The target was a DUF7803 domain-containing protein from Pentapetalae.

Target sequence: MPLDLAKERASQLESETTTLDRRLILASGIEGAEGFRQRWSLHGRLTDTKKRLEALKQGLENRKNKDNITASIKALTTRKWFFW

Starting nanobody, numbered sequentially along the chain: EVQLLESGGGLVQAGDSLRLSCAASGRTDSILAVGWFRQAPGKEREFVAAIDFRDGTLYYADSVKGRFTISRDNAKNTVYLQMNSLKPEDTAIYYCAAKVLVFNPRRGTYEIDEYWGQGTQVTVSS

In silico complex, binder last:
């Protein structure tokens, strides 16, 4: 995968995690089984998105080892179990 | 990590009862919730029931309220689904799943991971 395409896909996945976090906030206002079901599903999508993002970052990191770049290893996303 | 093992499925007649078990092993102290889901042929997987391990709150889909009961035995690390007054539309593969709090040392944060059992078939004939 070309480097610029990989960076663009990483940005798209980071945007998706932001969207999913906002949806989790909205789902926290829905009571009962429907709210629980939505939060369950949204956390599952967030986990899948993070796994894809981490795989992409590992590929980017492997390409940067030669370029002495370590500063971005922890840069990308931090998420909490905020609504559980 | 957490492993889930389902049991208790089978072929029964309408009106019968059946109890499913979901036995958890591994890092079970990190489980936040356990849910039961089902998938009938040609349909999307749907939520059935869940228990929130933090406060004990129980959740049921409308289609099963009053007929199904979810419960937990902490000593055995097992969650049960008691299914009473079974109907042919309850026919499906039933899965248990767990949401587990896991520390990710690479990101320095806690995350919620999801683990699934293999599924157990429940068939209700009329």
């Amino acid at each position: 995968m070309p480097l610029d395409l990989a960076k663009e896909r990483a940005s798209q996945l980071e945007s998706e995690t932001t969207t999913l976090d906002r949806r989790l906030i909205l789902a926290s206002g829905i009571e009962g089984a429907e709210g629980f079901r939505q939060r369950w599903s949204l956390h599952g999508r967030l986990t899948d998105t993070k796994k894809r993002l981490e795989a992409l970052k590992q590929g980017l990191e492997n390409r940067k080892n030669k370029d002495n770049i370590t500063a971005s290893i922890k840069a990308l996303t931090t998420r909490k179990w905020f609504f559980w | 990590e957490v492993q889930l093992l389902e049991s208790g499925g089978g072929l029964v007649q309408a009106g019968d009862s059946l109890r499913l078990s979901c036995a958890a092993s591994g890092r079970t102290d990190s489980i936040l919730a356990v849910g039961w889901f089902r998938q009938a042929p040609g349909k999307e997987r749907e939520f059935v029931a869940a228990i929130d391990f933090r406060d004990g709150t129980l959740y049921y889909a409308d289609s099963v309220k009053g007929r199904f009961t979810i419960s937990r035995d902490n000593a055995k690390n097992t969650v049960y689904l008691q299914m009473n007054s079974l109907k042919p539309e309850d026919t499906a593969i039933y899965y248990c799943a767990a949401k587990v709090l896991v520390f990710n040392p690479r990101r320095g944060t806690y995350e919620i991971d999801e683990y699934w059992g293999q599924g157990t078939q429940v068939t209700v004939s009329s």

Every structure and binding outcome here came from computation, and none was measured.

## Candidate 1

We began with R107K+Y110I, both in the binder's CDR3. Arg107 lay against the target's Lys50 and formed a salt bridge with its Glu54, while Tyr110 only grazed its Trp81. Predicted binding went down, and we kept the starting design as the parent.

The variant could not be placed on the target with confidence. Lysine keeps the charge but may not reproduce arginine's reach, although the loss of the tyrosine could equally have been responsible.

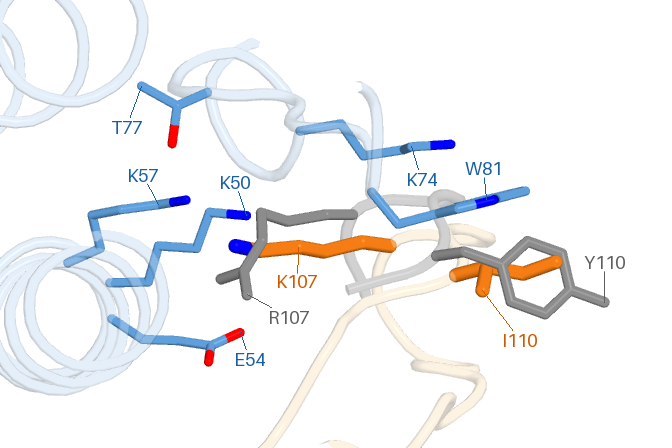
R107K+Y110I near the target's Lys50, Glu54 and Trp81, with old side chains gray, new ones orange and target residues blue. The close-ups each come from a single predicted structure, whose polar contacts are dashed; only those that persist from model to model count as bonds in the text.

## Candidate 2

A33M+R107L changed the binder's Ala33, a CDR1 residue resting on the target's Phe36 and Trp84, along with Arg107, the partner of the target's Glu54. The computed outcome was a loss of binding, so the parent stayed.

No reliable pose emerged. Leucine cannot form a salt bridge, and methionine may have been too long for the space beside those rings.

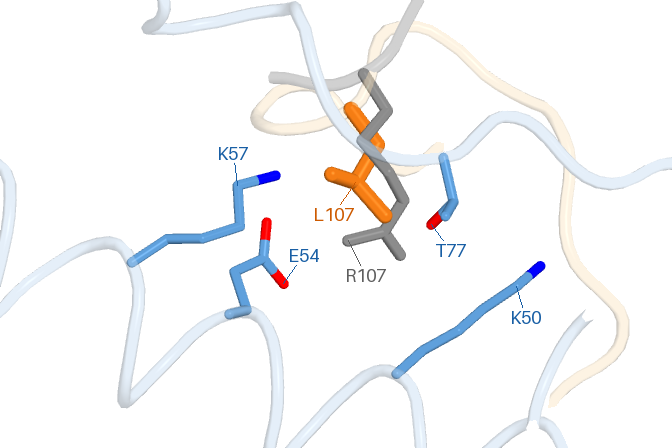
R107L with the target's Lys50, Glu54 and Lys57.

## Candidate 3

D113N removed a charge from CDR3, where Asp113 just brushed the target's Thr47. This variant was predicted to bind about as well as the parent and was not adopted.

Asn113 made only glancing contact with the target's Thr47 and Lys51. In this setting, the charge apparently mattered little.

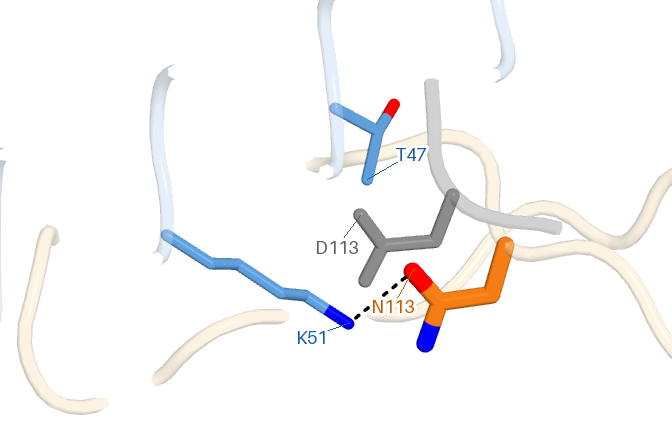
D113N beside the target's Thr47 and Lys51.

## Candidate 4

G35M+N104I enlarged Gly35 in CDR1, at the fringe of the target's Trp40, and replaced Asn104 in CDR3, at the fringe of its Glu54. On this prediction, the pair would make binding weaker, and we dropped it.

The model gave no dependable complex. Methionine might have crowded the tryptophan, and isoleucine offers nothing polar to a glutamate, but the two effects were not separated.

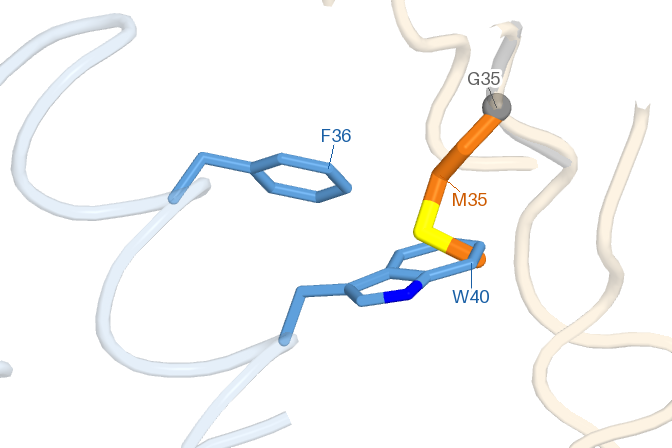
G35M near the target's Phe36 and Trp40.

## Candidate 5

Next came Y59W+Y110D. Tyr59, in CDR2, covered the target's Gly32, Ala33 and Phe36, while the binder's Tyr110 skimmed the target's Trp81. With these replacements, modelled binding appeared diminished, and the parent stood.

The pose was uncertain. Perhaps tryptophan was too broad for the patch that tyrosine fitted, or perhaps aspartate disturbed CDR3.

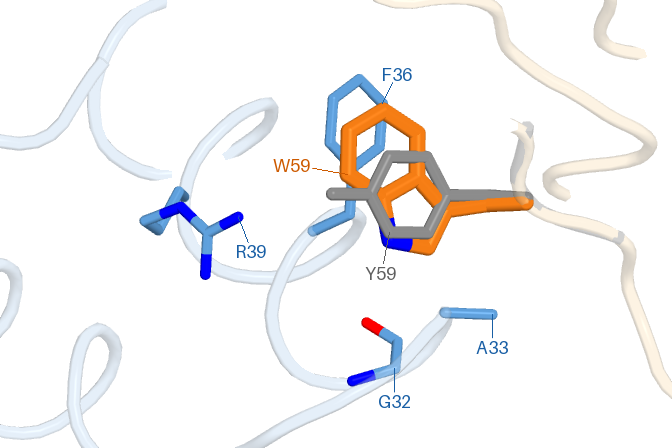
Y59W with the target's Gly32, Ala33 and Phe36.

## Candidate 6

L32A shortened a single CDR1 side chain, Leu32, which had leaned on the target's last residue, Trp84. Predicted binding fell, so the leucine stayed.

There was no trustworthy pose, but this time only one replacement could be responsible. Alanine's methyl group probably could not supply the hydrophobic surface that leucine offered the tryptophan ring.

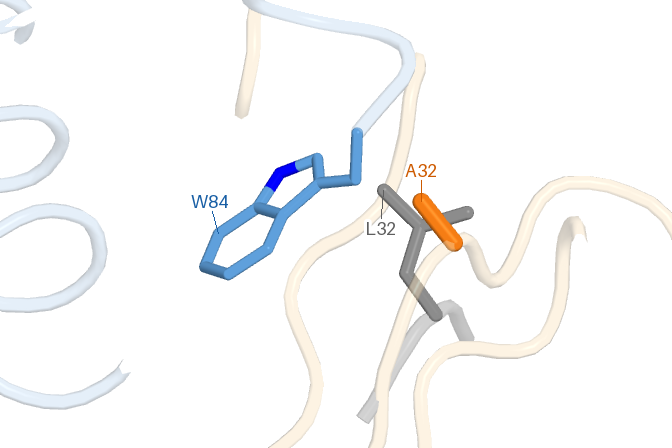
L32A beside the target's Trp84.

## Candidate 7

A50I+Y110P altered Ala50 in CDR2, which sat against the target's Phe36, and Tyr110, with its faint contact to the target's Trp81. The outcome was a predicted loss of binding, and neither replacement was kept.

The binder found no convincing position. A branched side chain could have pushed against Phe36, while proline could have forced CDR3 into another shape.

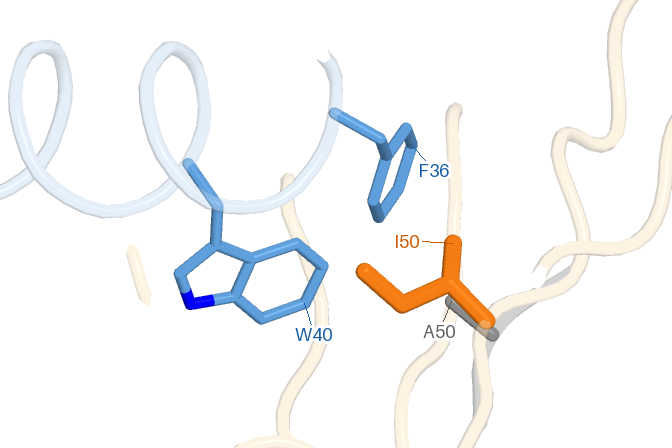
A50I near the target's Phe36 and Trp40.

## Candidate 8

G35S+D52N changed the binder's Gly35, which scarcely reached the target's Trp40, and Asp52 in CDR2, which had no lasting target contact. This variant was a stronger predicted binder and became the parent.

Ser35 now packed against Trp40. Asn52 still made no consistent contact, and the binder's Arg106 lost its packing on the target's Glu54. Serine plausibly filled a small gap for which methionine had been too big, though removing the charge at position 52 may also have helped.

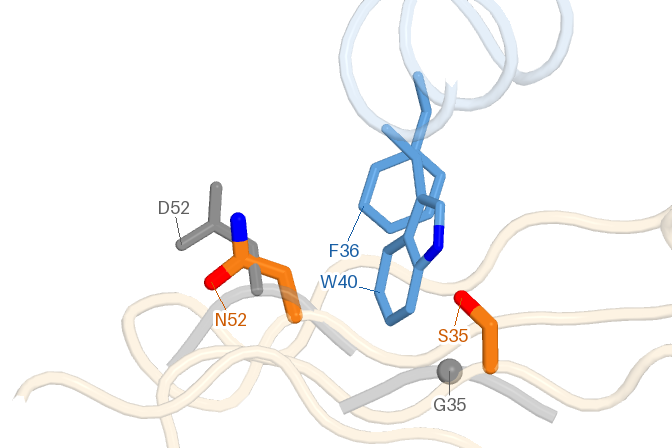
G35S+D52N with the target's Phe36 and Trp40.

## Candidate 9

K99Q+E114S changed two CDR3 residues. Lys99 lay along the target's Trp40 and hydrogen-bonded to that residue's backbone and to the target's His43. Glu114 lightly touched the target's Trp40 and Gly44. On this prediction, binding would be far weaker, so we kept the parent.

No credible complex formed in the model. Glutamine is shorter than lysine and uncharged, so it may have failed to combine packing with hydrogen bonding, but the serine could have contributed too.

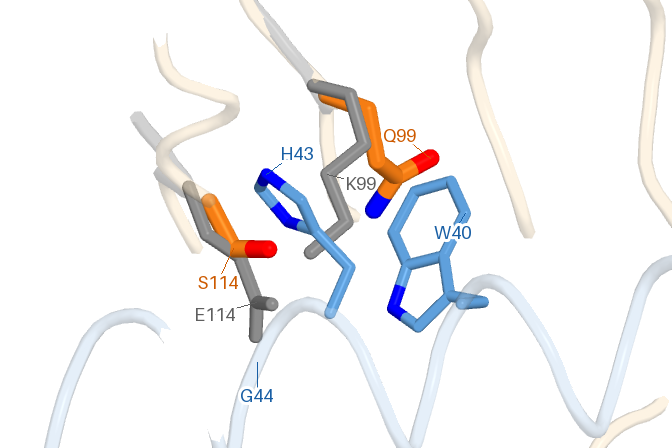
K99Q+E114S around the target's Trp40, His43 and Gly44.

## Candidate 10

A33P replaced the binder's Ala33, which in this parent packed only against the target's Phe36. With proline there, computed binding appeared enhanced, and we carried it forward alongside G35S+D52N.

Pro33 touched the target's Phe36, Trp40 and Trp84 together. Proline's compact ring packs well against aromatic faces, and it may also have steadied CDR1. The long, flexible methionine tried earlier offered neither that shape nor that rigidity.

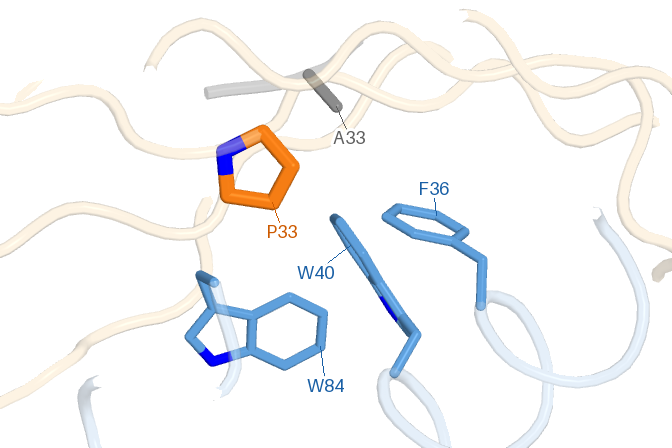
A33P among the target's Phe36, Trp40 and Trp84.

## Candidate 11

In A97S+Y110W, the binder's Ala97, at the base of CDR3, had rested on the target's Trp40, whereas Tyr110 by now had no steady contact. Predicted binding dropped sharply, and the parent was unchanged.

The variant had no well-defined pose. A hydroxyl may have been unwelcome in a snug nonpolar contact, or the larger ring may have reshaped the loop.

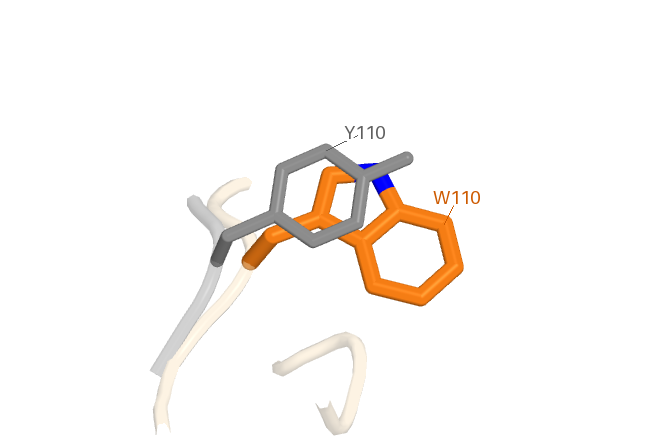
Y110W, with no target residue near enough to be drawn.

## Candidate 12

L32V+Y59K changed the binder's Leu32, against the target's Trp84, and its Tyr59, over the target's Gly32, Ala33 and Phe36. The modelled outcome was a large loss of binding, and we set the pair aside.

Its placement was unreliable. Valine, like alanine, may have been too short to reach Trp84, and lysine gave up a flat ring over a largely nonpolar patch.

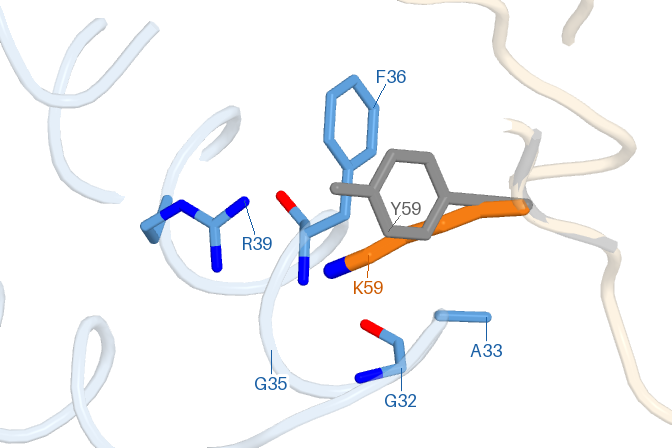
Y59K with the target's Gly32, Ala33, Phe36 and Arg39.

## Candidate 13

Y59F+E114T removed the hydroxyl from the binder's Tyr59, on that same patch, and shortened Glu114, which now packed against the target's Trp40. This variant was predicted to be a far weaker binder than the parent, which we retained.

Again the pose was unresolved. Phenylalanine kept the ring, so suspicion fell on the threonine, although a role for the hydroxyl could not be excluded.

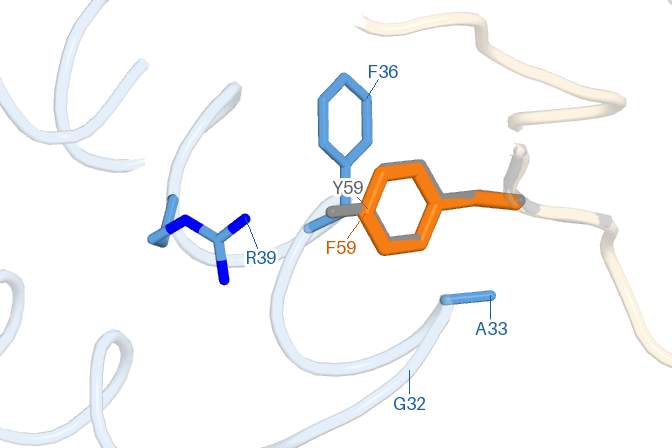
Y59F beside the target's Gly32, Ala33 and Phe36.

## Candidate 14

E114Y put an aromatic ring in place of the binder's Glu114, next to the target's Trp40. On this prediction, it would make binding much weaker, so the glutamate remained.

No confident complex was obtained. This single replacement showed that the position was sensitive. Since serine and threonine had also appeared in losing candidates, bulk alone seemed an incomplete explanation, and glutamate's particular length or charge may have mattered.

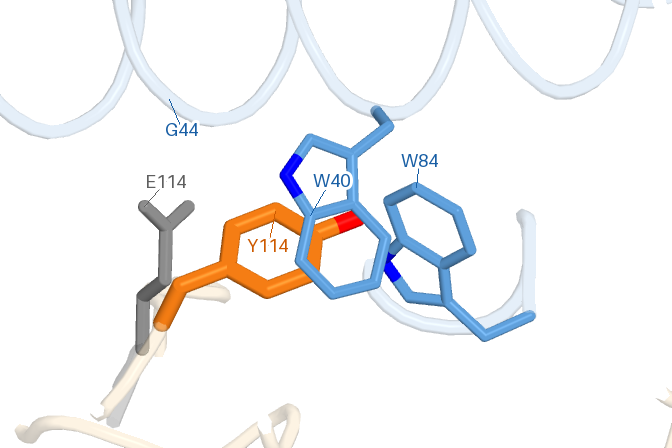
E114Y with the target's Trp40, Gly44 and Trp84.

## Candidate 15

A97Y+Y110F enlarged the binder's Ala97, against the target's Trp40, and trimmed Tyr110, which lacked a stable contact. In their presence, predicted binding appeared greatly diminished, and both were discarded.

The model could not settle on a pose. Tyrosine probably did not fit where alanine had, though even the modest change at position 110 could not be cleared.

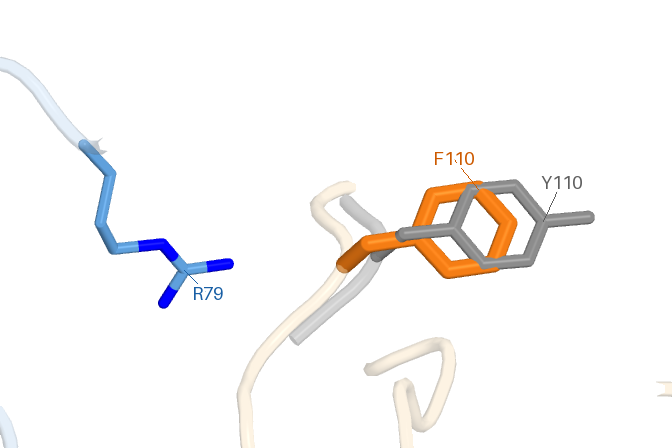
Y110F near the target's Arg79.

## Candidate 16

Y59R+Y110L replaced the binder's Tyr59, covering the target's Gly32, Ala33 and Phe36, and the noncontacting Tyr110. Computed binding went down steeply, leaving the parent in place.

There was no dependable pose to inspect. Arginine may have been a poor match for a nonpolar patch near the target's own Arg37, and the leucine remained a possible cause as well.

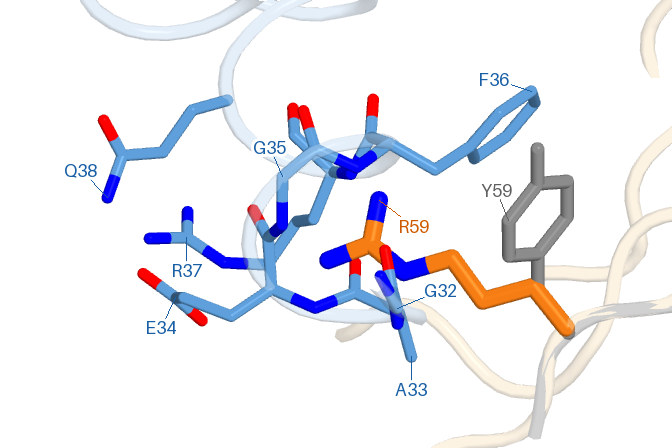
Y59R with the target's Gly32, Ala33, Phe36 and Arg37.

## Candidate 17

L101E+T109F changed two CDR3 residues: Leu101, which lay against the target's Trp81, and Thr109, which had no regular contact. The outcome was a large predicted gain in binding, and this became the parent.

Glu101 packed against the target's Lys80 and formed a salt bridge with it, while Phe109 settled on the target's Thr70 and Lys74. Elsewhere, the binder's Leu32 reached Lys80, its Asn52 hydrogen-bonded to the backbone of the target's Trp84, and its Glu111 paired with the target's Lys51.

Lysines offer a charged tip for an acid and a hydrocarbon stem for a ring, so the pair seemed well suited to this helical stretch. The added contacts suggested a better-seated interface, but neither replacement could claim the gain alone.

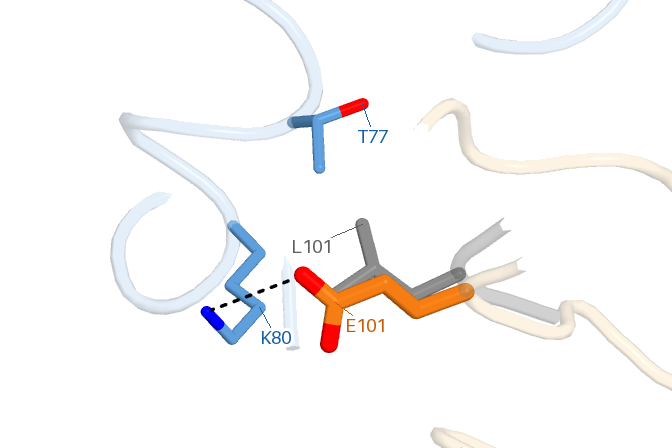
L101E with the target's Thr77 and Lys80.

## Candidate 18

A97S+Y110G changed the binder's Ala97, still against the target's Trp40, and Tyr110, now grazing the target's Thr77. This variant was a far weaker predicted binder than the parent and was not kept.

Its pose was uncertain. Serine may again have spoiled the nonpolar contact, or glycine may have loosened CDR3. Every replacement of Tyr110 had come with a partner and lost, and its sparse contacts did not explain that pattern.

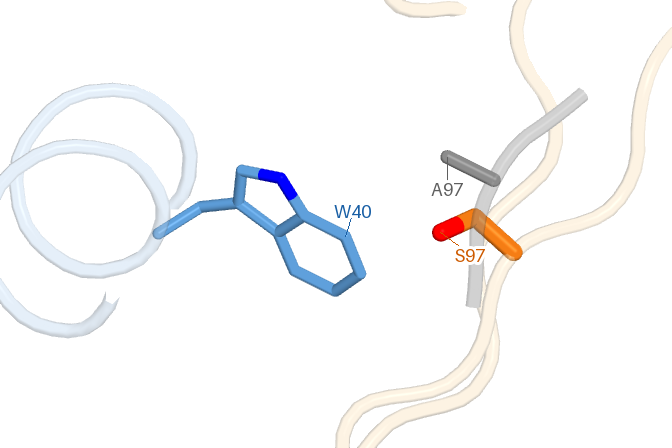
A97S beside the target's Trp40.

## What the target wanted

The best design was candidate 17, carrying A33P+G35S+D52N+L101E+T109F. It had a confidently modelled interface and was predicted to bind far better than the start.

Final sequence: EVQLLESGGGLVQAGDSLRLSCAASGRTDSILPVSWFRQAPGKEREFVAAINFRDGTLYYADSVKGRFTISRDNAKNTVYLQMNSLKPEDTAIYYCAAKVEVFNPRRGFYEIDEYWGQGTQVTVSS

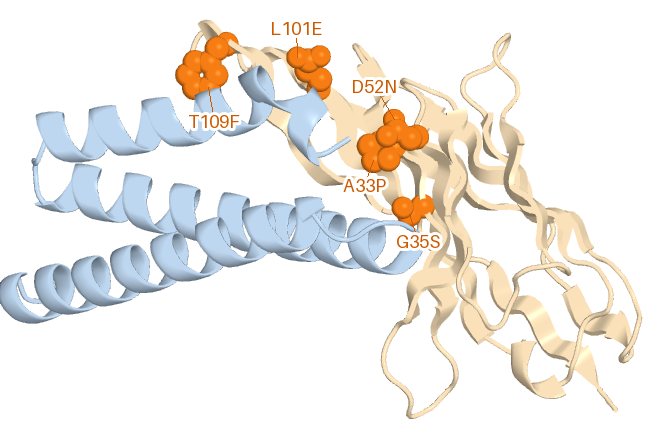
The final complex, with the target pale blue, the binder pale orange and side chains that differ from the start as orange spheres.

The predictions favored a close fit around the target's Phe36, Trp40 and Trp84. On the binder, that meant compact residues at Pro33, Ser35, Ala50 and Ala97, surrounded by the larger Leu32, Tyr59 and framework Phe37 and Phe47. Lys99 and Glu114 also lay against Trp40. Hydrogen-bond donors completed this core, with the binder's Asn52 and Arg54 reaching the backbone of Trp84, and Lys99 reaching the backbone of Trp40 and the target's His43.

Beyond the core, the predictions favored complementary charges in CDR3: Glu101 for the target's Lys80, Glu111 and Asp113 for its Lys51, and Arg107 for its Glu54. Asp113 had been replaceable early on, before that salt bridge appeared. The binder's Phe109 added a ring against the target's Thr70 and Lys74, and its Ile112 packed against the target's His43 and Thr77.

The clearest things to avoid, each computed alone, were cutting the binder's Leu32 down to alanine and turning Glu114 into tyrosine. Paired replacements argued more tentatively against long or bulky side chains at binder positions 33, 35, 50 and 97, against serine at 97, and against replacing Tyr59, Lys99, Arg107 or Tyr110.